Biochemist: The target is an anti-sigma factor antagonist from Pseudonocardia: MTISSSGSPSGSICVSAVHRPSPGVVVLDLTGELDIATTPSVAACIDEVAADGIEHLVLDVRDVSFMASSGVGLLFGLLNRDGIAAVHLVGVHRNDQVRRVLDVSGLRLLFPDHGSVEDALA
The starting nanobody, numbered sequentially, is: QVQLVESGGGLVQAGGSLRLSCAASRSDFIVLLMGWYRQAPGKQRELVADINLIGTTKYADSVKGRFTIARDNAKNTAYLQMNSLKPEDTAVYYCNATIFIDQMVDLWGQGTQVTVSS

Predicted starting complex, target first:
């Protein structure tokens, strides 16, 4: 089952879609830049979808063009987030800037990166 | 501009200990990686230890088991505990950090002398 975000105005939105392919699994499609202007709305979306607890949160970053320090801070804050059993990334390989930032910080080691949502959930 | 503030060097007898610290002067960025390099006279600068944002450490073989690096992310500060010091540890120790707002920038401290007498 897939649910699109209904509150997504154009221009400043980083979360372009929300999908629920199975119980306990939420996929957020992220687009554009993860920076100080967009990260608060991504964080709010995560808080909303995880309010009653979820097993897997998948952040699809294939269409993320850029990640600033606020995006790194968002991901770092998810490592021990109550209500989410596991966090996955999809598509980090697709963007050298995002990949390099995650590699230097070490976050790549803590968030498994997958080529597809299907692989993340296998 | 962002600067690295170093402290903790000096003169110590072989077998002794020193603790170096390195702090970034501002907190409006994330420090992705912090560490120390050292350079003895006539030698190339070499990595001593570094630590990334999540706490993963790397050490030069010559210091493993004797040196410990740690960081306090809230203060953008790293610490290098140097135990069982040897005369061959004598060098200028330079703090290095990779900071990040929207691009990575490598910063170097001014260096601090560590001298280990036999």
């Amino acid at each position: 089952m897939t649910i699109s975000s209904s509150g997504s105005p154009s221009g400043s939105i980083c979360v372009s879609a929300v999908h629920r392919p199975s119980p306990g699994v939420v996929v957020l499609d992220l687009t554009g830049e993860l920076d100080i202007a967009t990260t608060p709305s991504v964080a709010a979306c995560i808080d909303e979808v995880a309010a009653d607890g979820i097993e897997h949160l998948v952040l699809d970053v294939r269409d993320v063009s850029f990640m600033a320090s606020s995006g790194v801070g968002l991901l770092f804050g998810l490592l021990n987030r109550d209500g989410i059993a596991a966090v996955h990334l999809v598509g980090v390989h697709r963007n050298d800037q995002v990949r390099r930032v995650l590699d230097v910080s070490g976050l790549r080691l803590l968030f498994p990166d997958h080529g597809s949502v299907e692989d993340a959930l296998a | 501009q962002v600067q690295l503030v170093e402290s903790g060097g000096g003169l110590v007898q072989a077998g002794g200990s020193l603790r170096l610290s390195c702090a970034a002067s501002r907190s409006d960025f994330i420090v992705l990686l912090m560490g120390w390099y050292r350079q003895a006279p006539g030698k190339q600068r070499e990595l001593v230890a570094d630590i990334n944002l999540i706490g993963t450490t790397k050490y030069a073989d010559s210091v493993k088991g004797r040196f410990t690096i740690a960081r306090d992310n809230a203060k953008n500060t790293a610490y290098l505990q140097m135990n069982s010091l040897k005369p061959e540890d004598t060098a200028v120790y330079y703090c290095n950090a990779t900071i990040f707002i929207d691009q990575m920038v490598d910063l170097w401290g001014q260096g601090t002398q560590v001298t280990v007498s036999s």

Structural biologist: Every structure and outcome here comes from a prediction of the interface, not from a laboratory measurement.

Biochemist: Take the binder mutations Asn52Thr and Ile101Glu. Asn52 in CDR2 touches target Ser105, while Ile101 in CDR3 hydrogen-bonds through its backbone to target Ser69. What happens?

Structural biologist: The pair is favored by the calculation and becomes the current lead. Thr52 keeps the Ser105 contact, hydrogen-bonds to that residue's backbone and reaches target Gly106. Glu101 retains a backbone link to Ser69. The closer CDR2 fit may help, though neither mutation is tested alone.

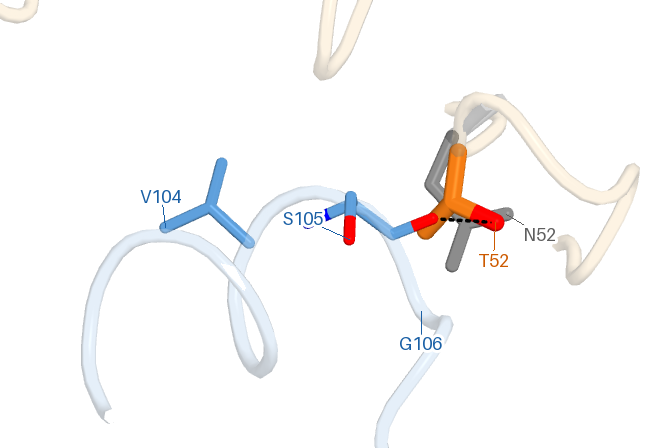
Asn52Thr beside target Val104, Ser105 and Gly106, with the old side chain gray, the new one orange and the target blue. Dashes in these pictures mark polar contacts in a single prediction; the discussion ignores those that don't recur across predictions.

Biochemist: What about Thr98Asp with Glu101Asp in CDR3? Thr98 rests against target Val104, and Glu101 has that link to Ser69.

Structural biologist: This variant is strongly disfavored by the calculation, and no reliable binding mode emerges. A charged aspartate against valine may be costly, since it would shed water without gaining a polar partner.

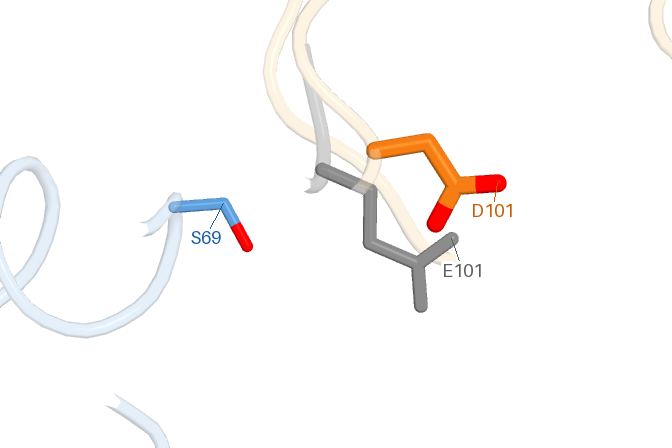
Glu101Asp shown with target Ser69.

Biochemist: Leu32 in CDR1 contacts target Val104 and Ser105, and Thr56 in CDR2 contacts target Leu109. How does Leu32Tyr with Thr56Asn fare?

Structural biologist: It is heavily disfavored, and the binder's placement becomes uncertain. Tyrosine may crowd the target helix, while asparagine lacks the methyl group threonine can offer a leucine. Either could matter.

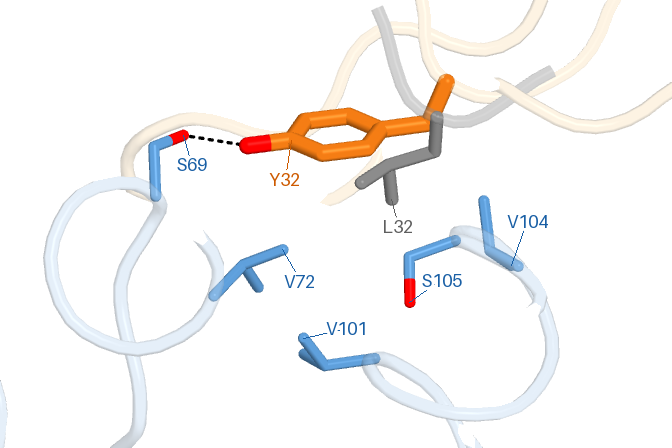
Leu32Tyr with target Ser69, Val72, Val101, Val104 and Ser105.

Biochemist: And Phe100Arg with Asp102Trp in CDR3? Phe100 covers target Met67, Ala68, Ser69, Val72 and Val101, while Asp102 touches target Phe66.

Structural biologist: The calculation disfavors them. Arg100 lies against target Phe66, Ala68 and Val101 and hydrogen-bonds to Gln97 and, through its backbone, Ser69. Trp102 only grazes Phe66. Binder Ile30 shifts from Val72 toward Gly73, and Glu101 loses its Ser69 link. The new hydrogen bonds may not repay putting a charge on this largely nonpolar patch.

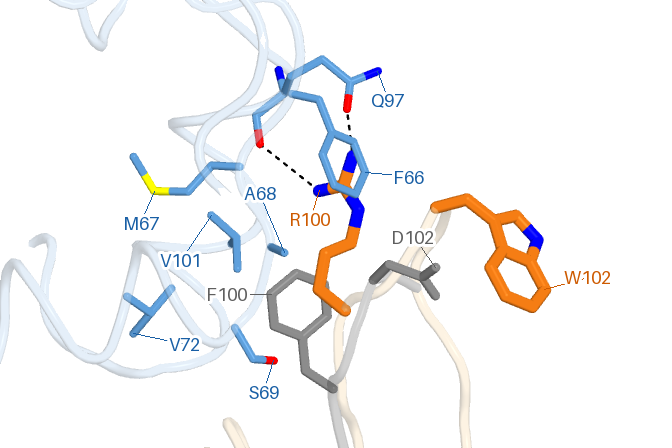
Phe100Arg and Asp102Trp near target Phe66, Ala68, Ser69, Gln97 and Val101.

Biochemist: Ile30 in CDR1 sits against target Ser69 and Val72. What does Ile30His do alone?

Structural biologist: It is strongly disfavored by the calculation. His30 touches target Gly73 instead. Binder Leu32 picks up Ser69 and Val72, but Phe100 loses both while gaining Phe66, and the Glu101 link to Ser69 goes. A polar ring probably fits this helix face less well than an aliphatic side chain.

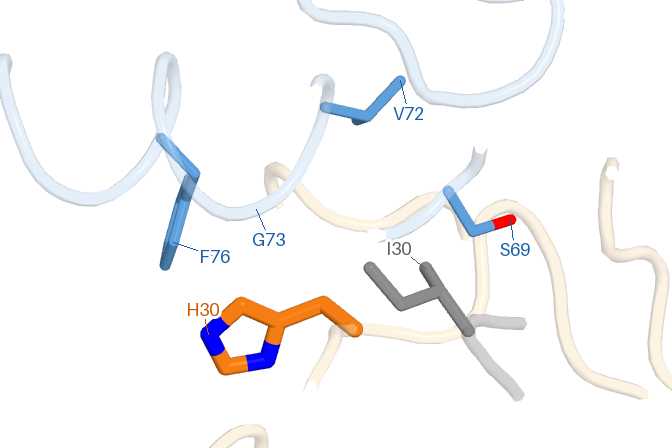
Ile30His with target Ser69, Val72, Gly73 and Phe76.

Biochemist: Suppose CDR1 takes Leu32Phe and Leu33Phe. Both leucines meet target Val104, and Leu32 also meets Ser105.

Structural biologist: The calculation disfavors that by a wide margin and cannot place the binder with confidence. Both positions stay hydrophobic, so I suspect shape: adjacent rigid rings may not fit where the leucines do.

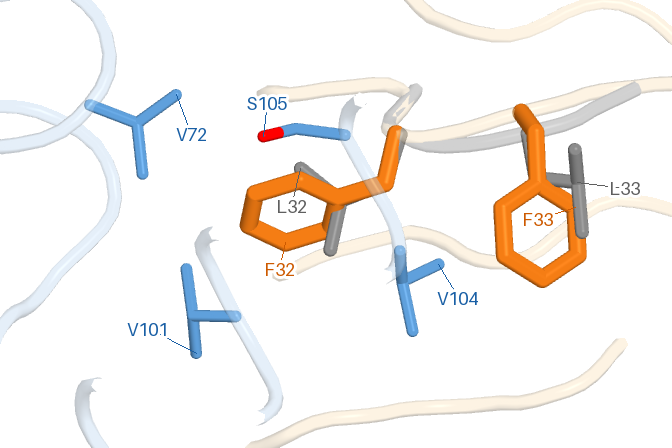
Leu32Phe and Leu33Phe overlaid on the lead's pose, with target Val72, Val101, Val104 and Ser105.

Biochemist: How about Thr56Pro by itself, where the threonine touches target Leu109?

Structural biologist: It is sharply disfavored, with no dependable docking. That modest contact hardly explains so large an effect. Proline restricts the backbone and removes an amide hydrogen, so it may distort CDR2.

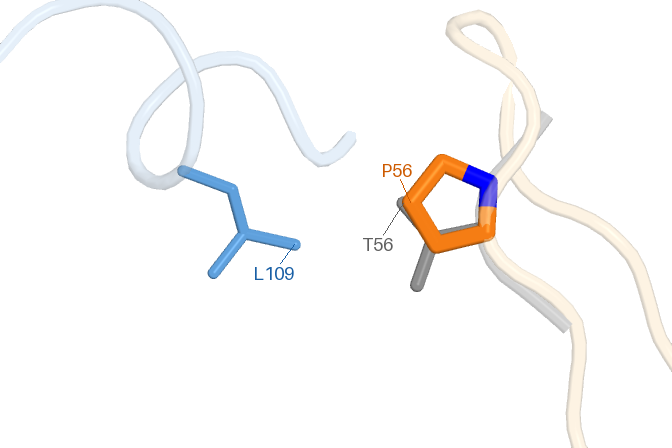
Thr56Pro beside target Leu109.

Biochemist: Now Leu53Ile with Thr98Asn. Leu53 in CDR2 contacts target Phe76 and Ser105, with a main-chain hydrogen bond to the latter, and Thr98 contacts target Val104.

Structural biologist: These are strongly disfavored by the calculation, leaving the complex poorly defined. Isoleucine branches closer to the backbone and might disturb that bond. Asparagine, like aspartate earlier, may be too polar for Val104.

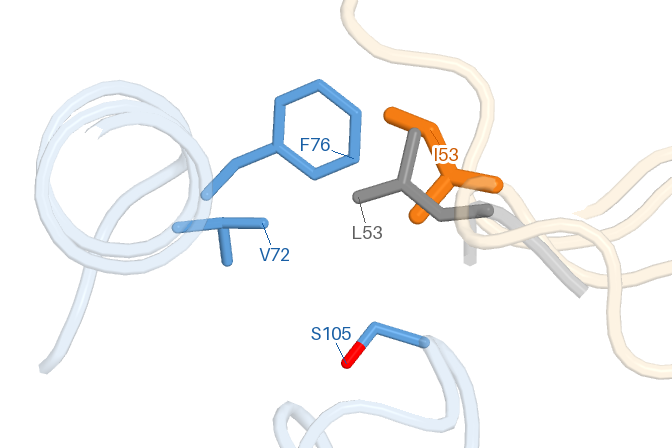
Leu53Ile with target Val72, Phe76 and Ser105.

Biochemist: Ile54 in CDR2 nestles among target Phe76, Gly106, Leu107 and Leu110, and its backbone bonds to Ser105. What if Ile54Ser accompanies Phe100Ile, which replaces the ring spanning target Met67 to Val72 and Val101?

Structural biologist: That is heavily disfavored too, and no convincing arrangement appears. A small, polar serine would leave the hydrophobic pocket underfilled, which is a plausible cause. The separate effect of Ile100 is unknown.

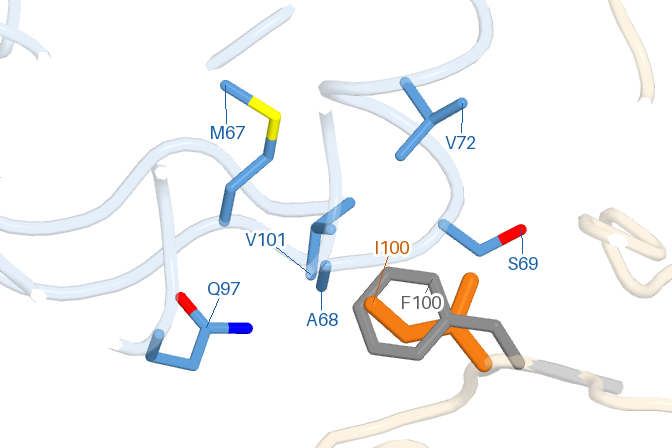
Phe100Ile with target Met67, Ala68, Ser69, Val72 and Val101.

Biochemist: What of Ile30Tyr with Leu53Ala? Ile30 touches target Ser69 and Val72, and Leu53 touches target Phe76 and Ser105.

Structural biologist: The calculation strongly disfavors the combination. Tyr30 keeps the old partners and adds Gly73 and Phe76, while Ala53 keeps its contacts and backbone bond, so the contacts don't explain it. Perhaps tyrosine crowds the helix, or alanine buries too little surface.

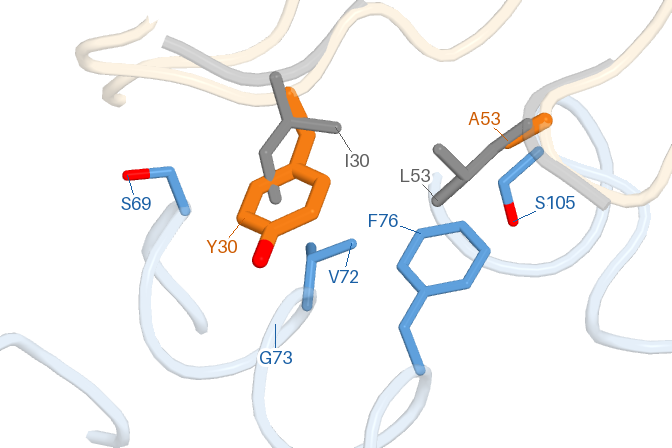
Ile30Tyr and Leu53Ala with target Ser69, Val72, Gly73, Phe76 and Ser105.

Biochemist: And Ile54Val alone, in the pocket of target Phe76, Gly106, Leu107 and Leu110?

Structural biologist: It is favored by the calculation and carries forward into the current lead. Val54 keeps those partners and the backbone bond to target Ser105, so the contacts reveal no clear cause. Valine stays branched and hydrophobic with one carbon fewer, and may simply sit more comfortably.

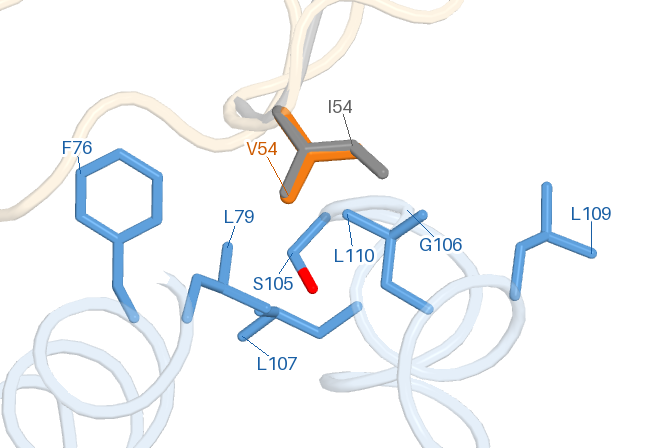
Ile54Val with target Phe76, Ser105, Gly106, Leu107 and Leu110.

Biochemist: Consider Leu32Asn with Met104Asn. Leu32 meets target Val104 and Ser105, while binder Met104 in CDR3 lies along target Arg100, Val101 and Val104.

Structural biologist: That variant is strongly disfavored. Asn32 hydrogen-bonds to target Ser69 and still touches Ser105, but leaves Val104. Binder Asn104 finds no lasting partner, and Thr52 loses its hydrogen bond to Ser105. Short amides probably cannot replace the hydrophobic cover over the target's valines.

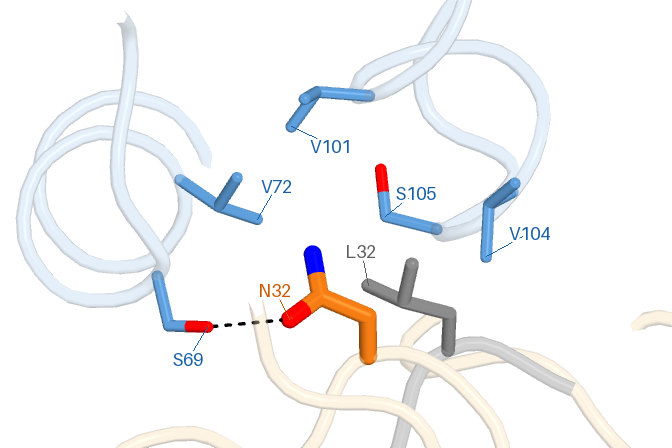
Leu32Asn with target Ser69, Val72, Val101, Val104 and Ser105.

Biochemist: What about Phe29Gln with Phe100Leu? Phe29 in CDR1 has no persistent target contact, and Phe100 now touches target Ala68, Ser69, Val72 and Val101.

Structural biologist: The calculation favors this pair, making it the current lead. Gln29 likewise stays clear of the target, and Leu100 keeps Ala68 and Val101. Binder Leu32 gains target Val72 and Leu33 gains Val104, although Glu101 and Asp102 let go of Ser69 and Phe66. A smaller residue at 100 may let CDR1 settle closer, but Gln29 could also contribute indirectly.

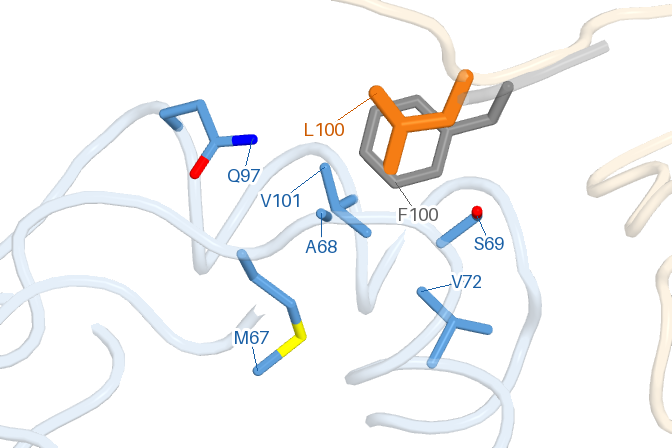
Phe100Leu with target Ala68, Ser69, Val72 and Val101.

Biochemist: Then Leu33Phe with Leu53Arg? Leu33 touches target Val104, and Leu53 lies against target Phe76 and Ser105.

Structural biologist: They are heavily disfavored by the calculation, which finds no trustworthy pose. Phe33 might again be too bulky, or arginine might bring a long, charged side chain into a snug site. The pairing cannot separate these possibilities.

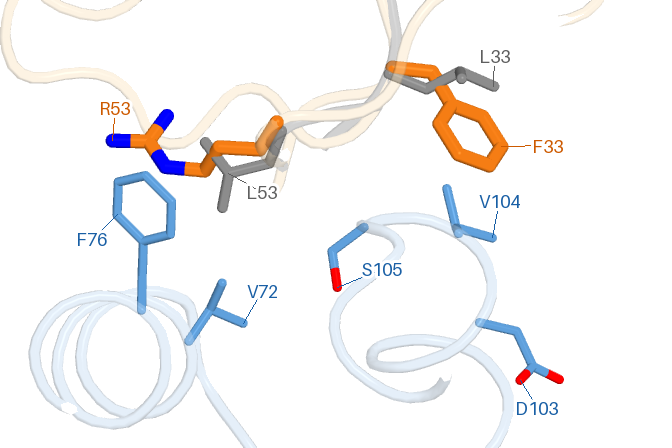
Leu33Phe and Leu53Arg overlaid on the lead's pose, with target Val72, Phe76, Val104 and Ser105.

Biochemist: Leu32 now spans target Val72, Val104 and Ser105, with Leu53 still at target Phe76 and Ser105. How do Leu32Lys and Leu53Gln fare?

Structural biologist: The calculation disfavors them strongly, and the binder's position is unresolved. Lysine and glutamine both prefer water, so burying them against valines and phenylalanine is probably expensive.

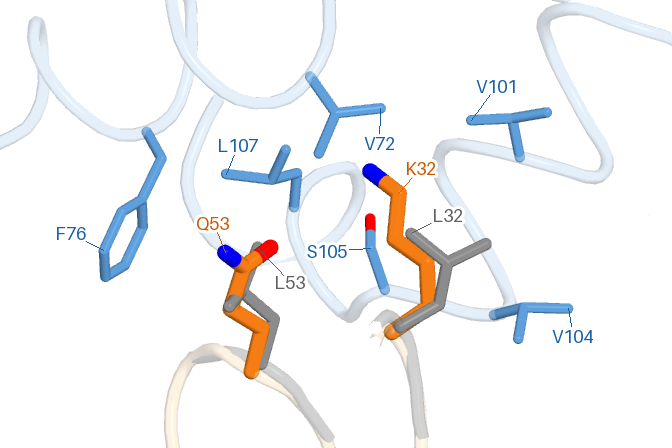
Leu32Lys and Leu53Gln overlaid on the lead's pose, with target Val72, Phe76, Val104 and Ser105.

Biochemist: What about Leu32Val with Leu100Thr? Leu32 has those same partners, and Leu100 contacts target Ala68 and Val101.

Structural biologist: This is strongly disfavored. Val32 keeps its partners. Thr100 trades target Val101 for Phe66 and bonds to Ser69 through its backbone, while binder Ile30 gains Gly73 and its own Ser69 bond. The contacts give no obvious explanation, though valine may fill its site less well, or threonine's hydroxyl may be poorly accommodated.

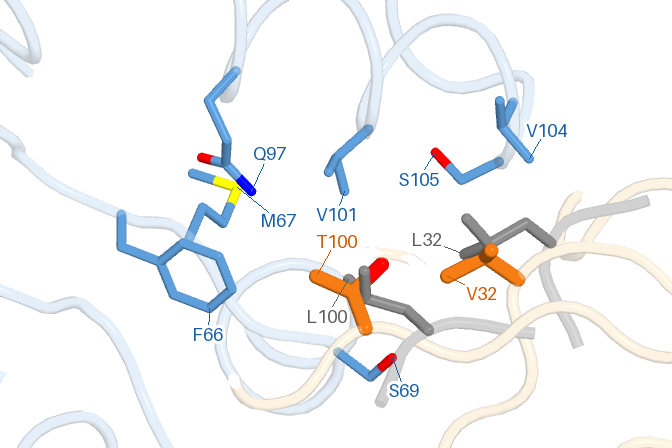
Leu100Thr and Leu32Val with target Phe66, Ser69, Val101, Val104 and Ser105.

Biochemist: And Ile30Val with Leu100Val? Ile30 touches target Ser69 and Val72, and Leu100 touches target Ala68 and Val101.

Structural biologist: This variant is favored by the calculation and becomes the current lead. Val30 contacts Ser69 and Gly73, Val100 contacts Phe66 and Ala68, and both backbones hydrogen-bond to Ser69. Binder Leu32 extends to target Ser69 and Val101. Similar bonds appear with Thr100, so they are not sufficient. Compact nonpolar residues flanking an intact Leu32 may be what counts.

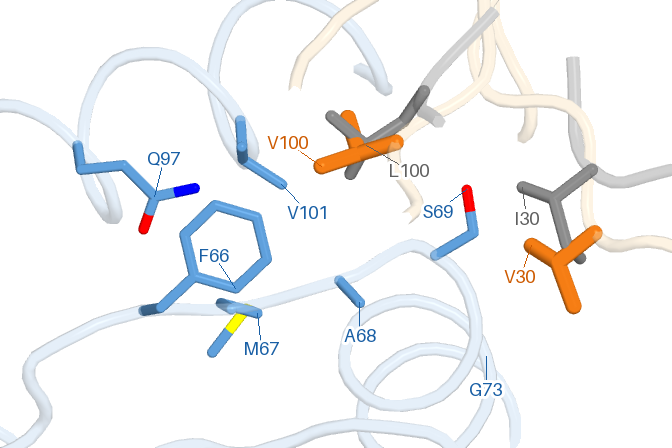
Leu100Val and Ile30Val with target Phe66, Ala68, Ser69, Gly73 and Val101.

Biochemist: Which design comes out best overall?

Structural biologist: That one, which is strongly favored over the start and has a confidently predicted interface. It carries Phe29Gln, Ile30Val, Asn52Thr, Ile54Val, Phe100Val and Ile101Glu: QVQLVESGGGLVQAGGSLRLSCAASRSDQVVLLMGWYRQAPGKQRELVADITLVGTTKYADSVKGRFTIARDNAKNTAYLQMNSLKPEDTAVYYCNATIVEDQMVDLWGQGTQVTVSS

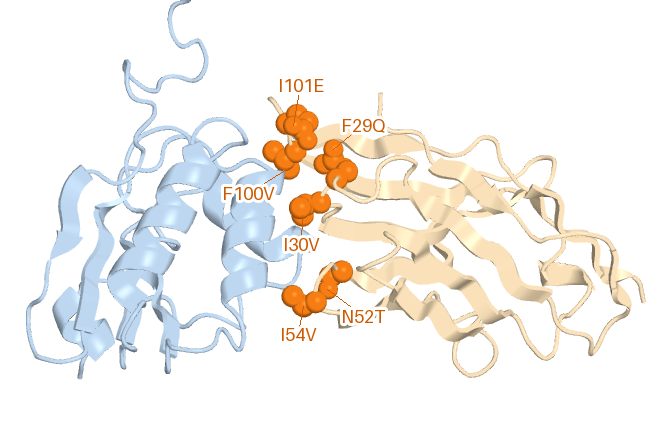
The final complex, with the target pale blue, the binder pale orange and side chains that differ from the start as orange spheres.

Biochemist: So what does this target want from a binder?

Structural biologist: The predictions favor modestly sized aliphatic side chains, supported by backbone hydrogen bonds to target Ser69 and Ser105. Binder Leu32 is central, spanning target Ser69, Val72, Val101, Val104 and Ser105, with valines at binder 30 and 100 flanking Ser69. In CDR2, they favor Thr52 beside target Ser105 and Gly106, Leu53 against Phe76, and Val54 in the pocket of Phe76, Leu107 and Leu110. Binder Leu33, Thr98 and Met104 supply nonpolar surface around target Val104.

They disfavor rings at binder 30, 32 and 33, proline at 56, and charges or amides in place of the residues covering the hydrophobic patches. Shrinking is not always favored either, as the variants with Val32, Ala53 or Ser54 suggest. Most of these warnings rest on paired mutations, and only His30 and Pro56 are disfavored in isolation. Throughout, a close nonpolar fit seems to matter more to predicted binding than extra contacts or hydrogen bonds.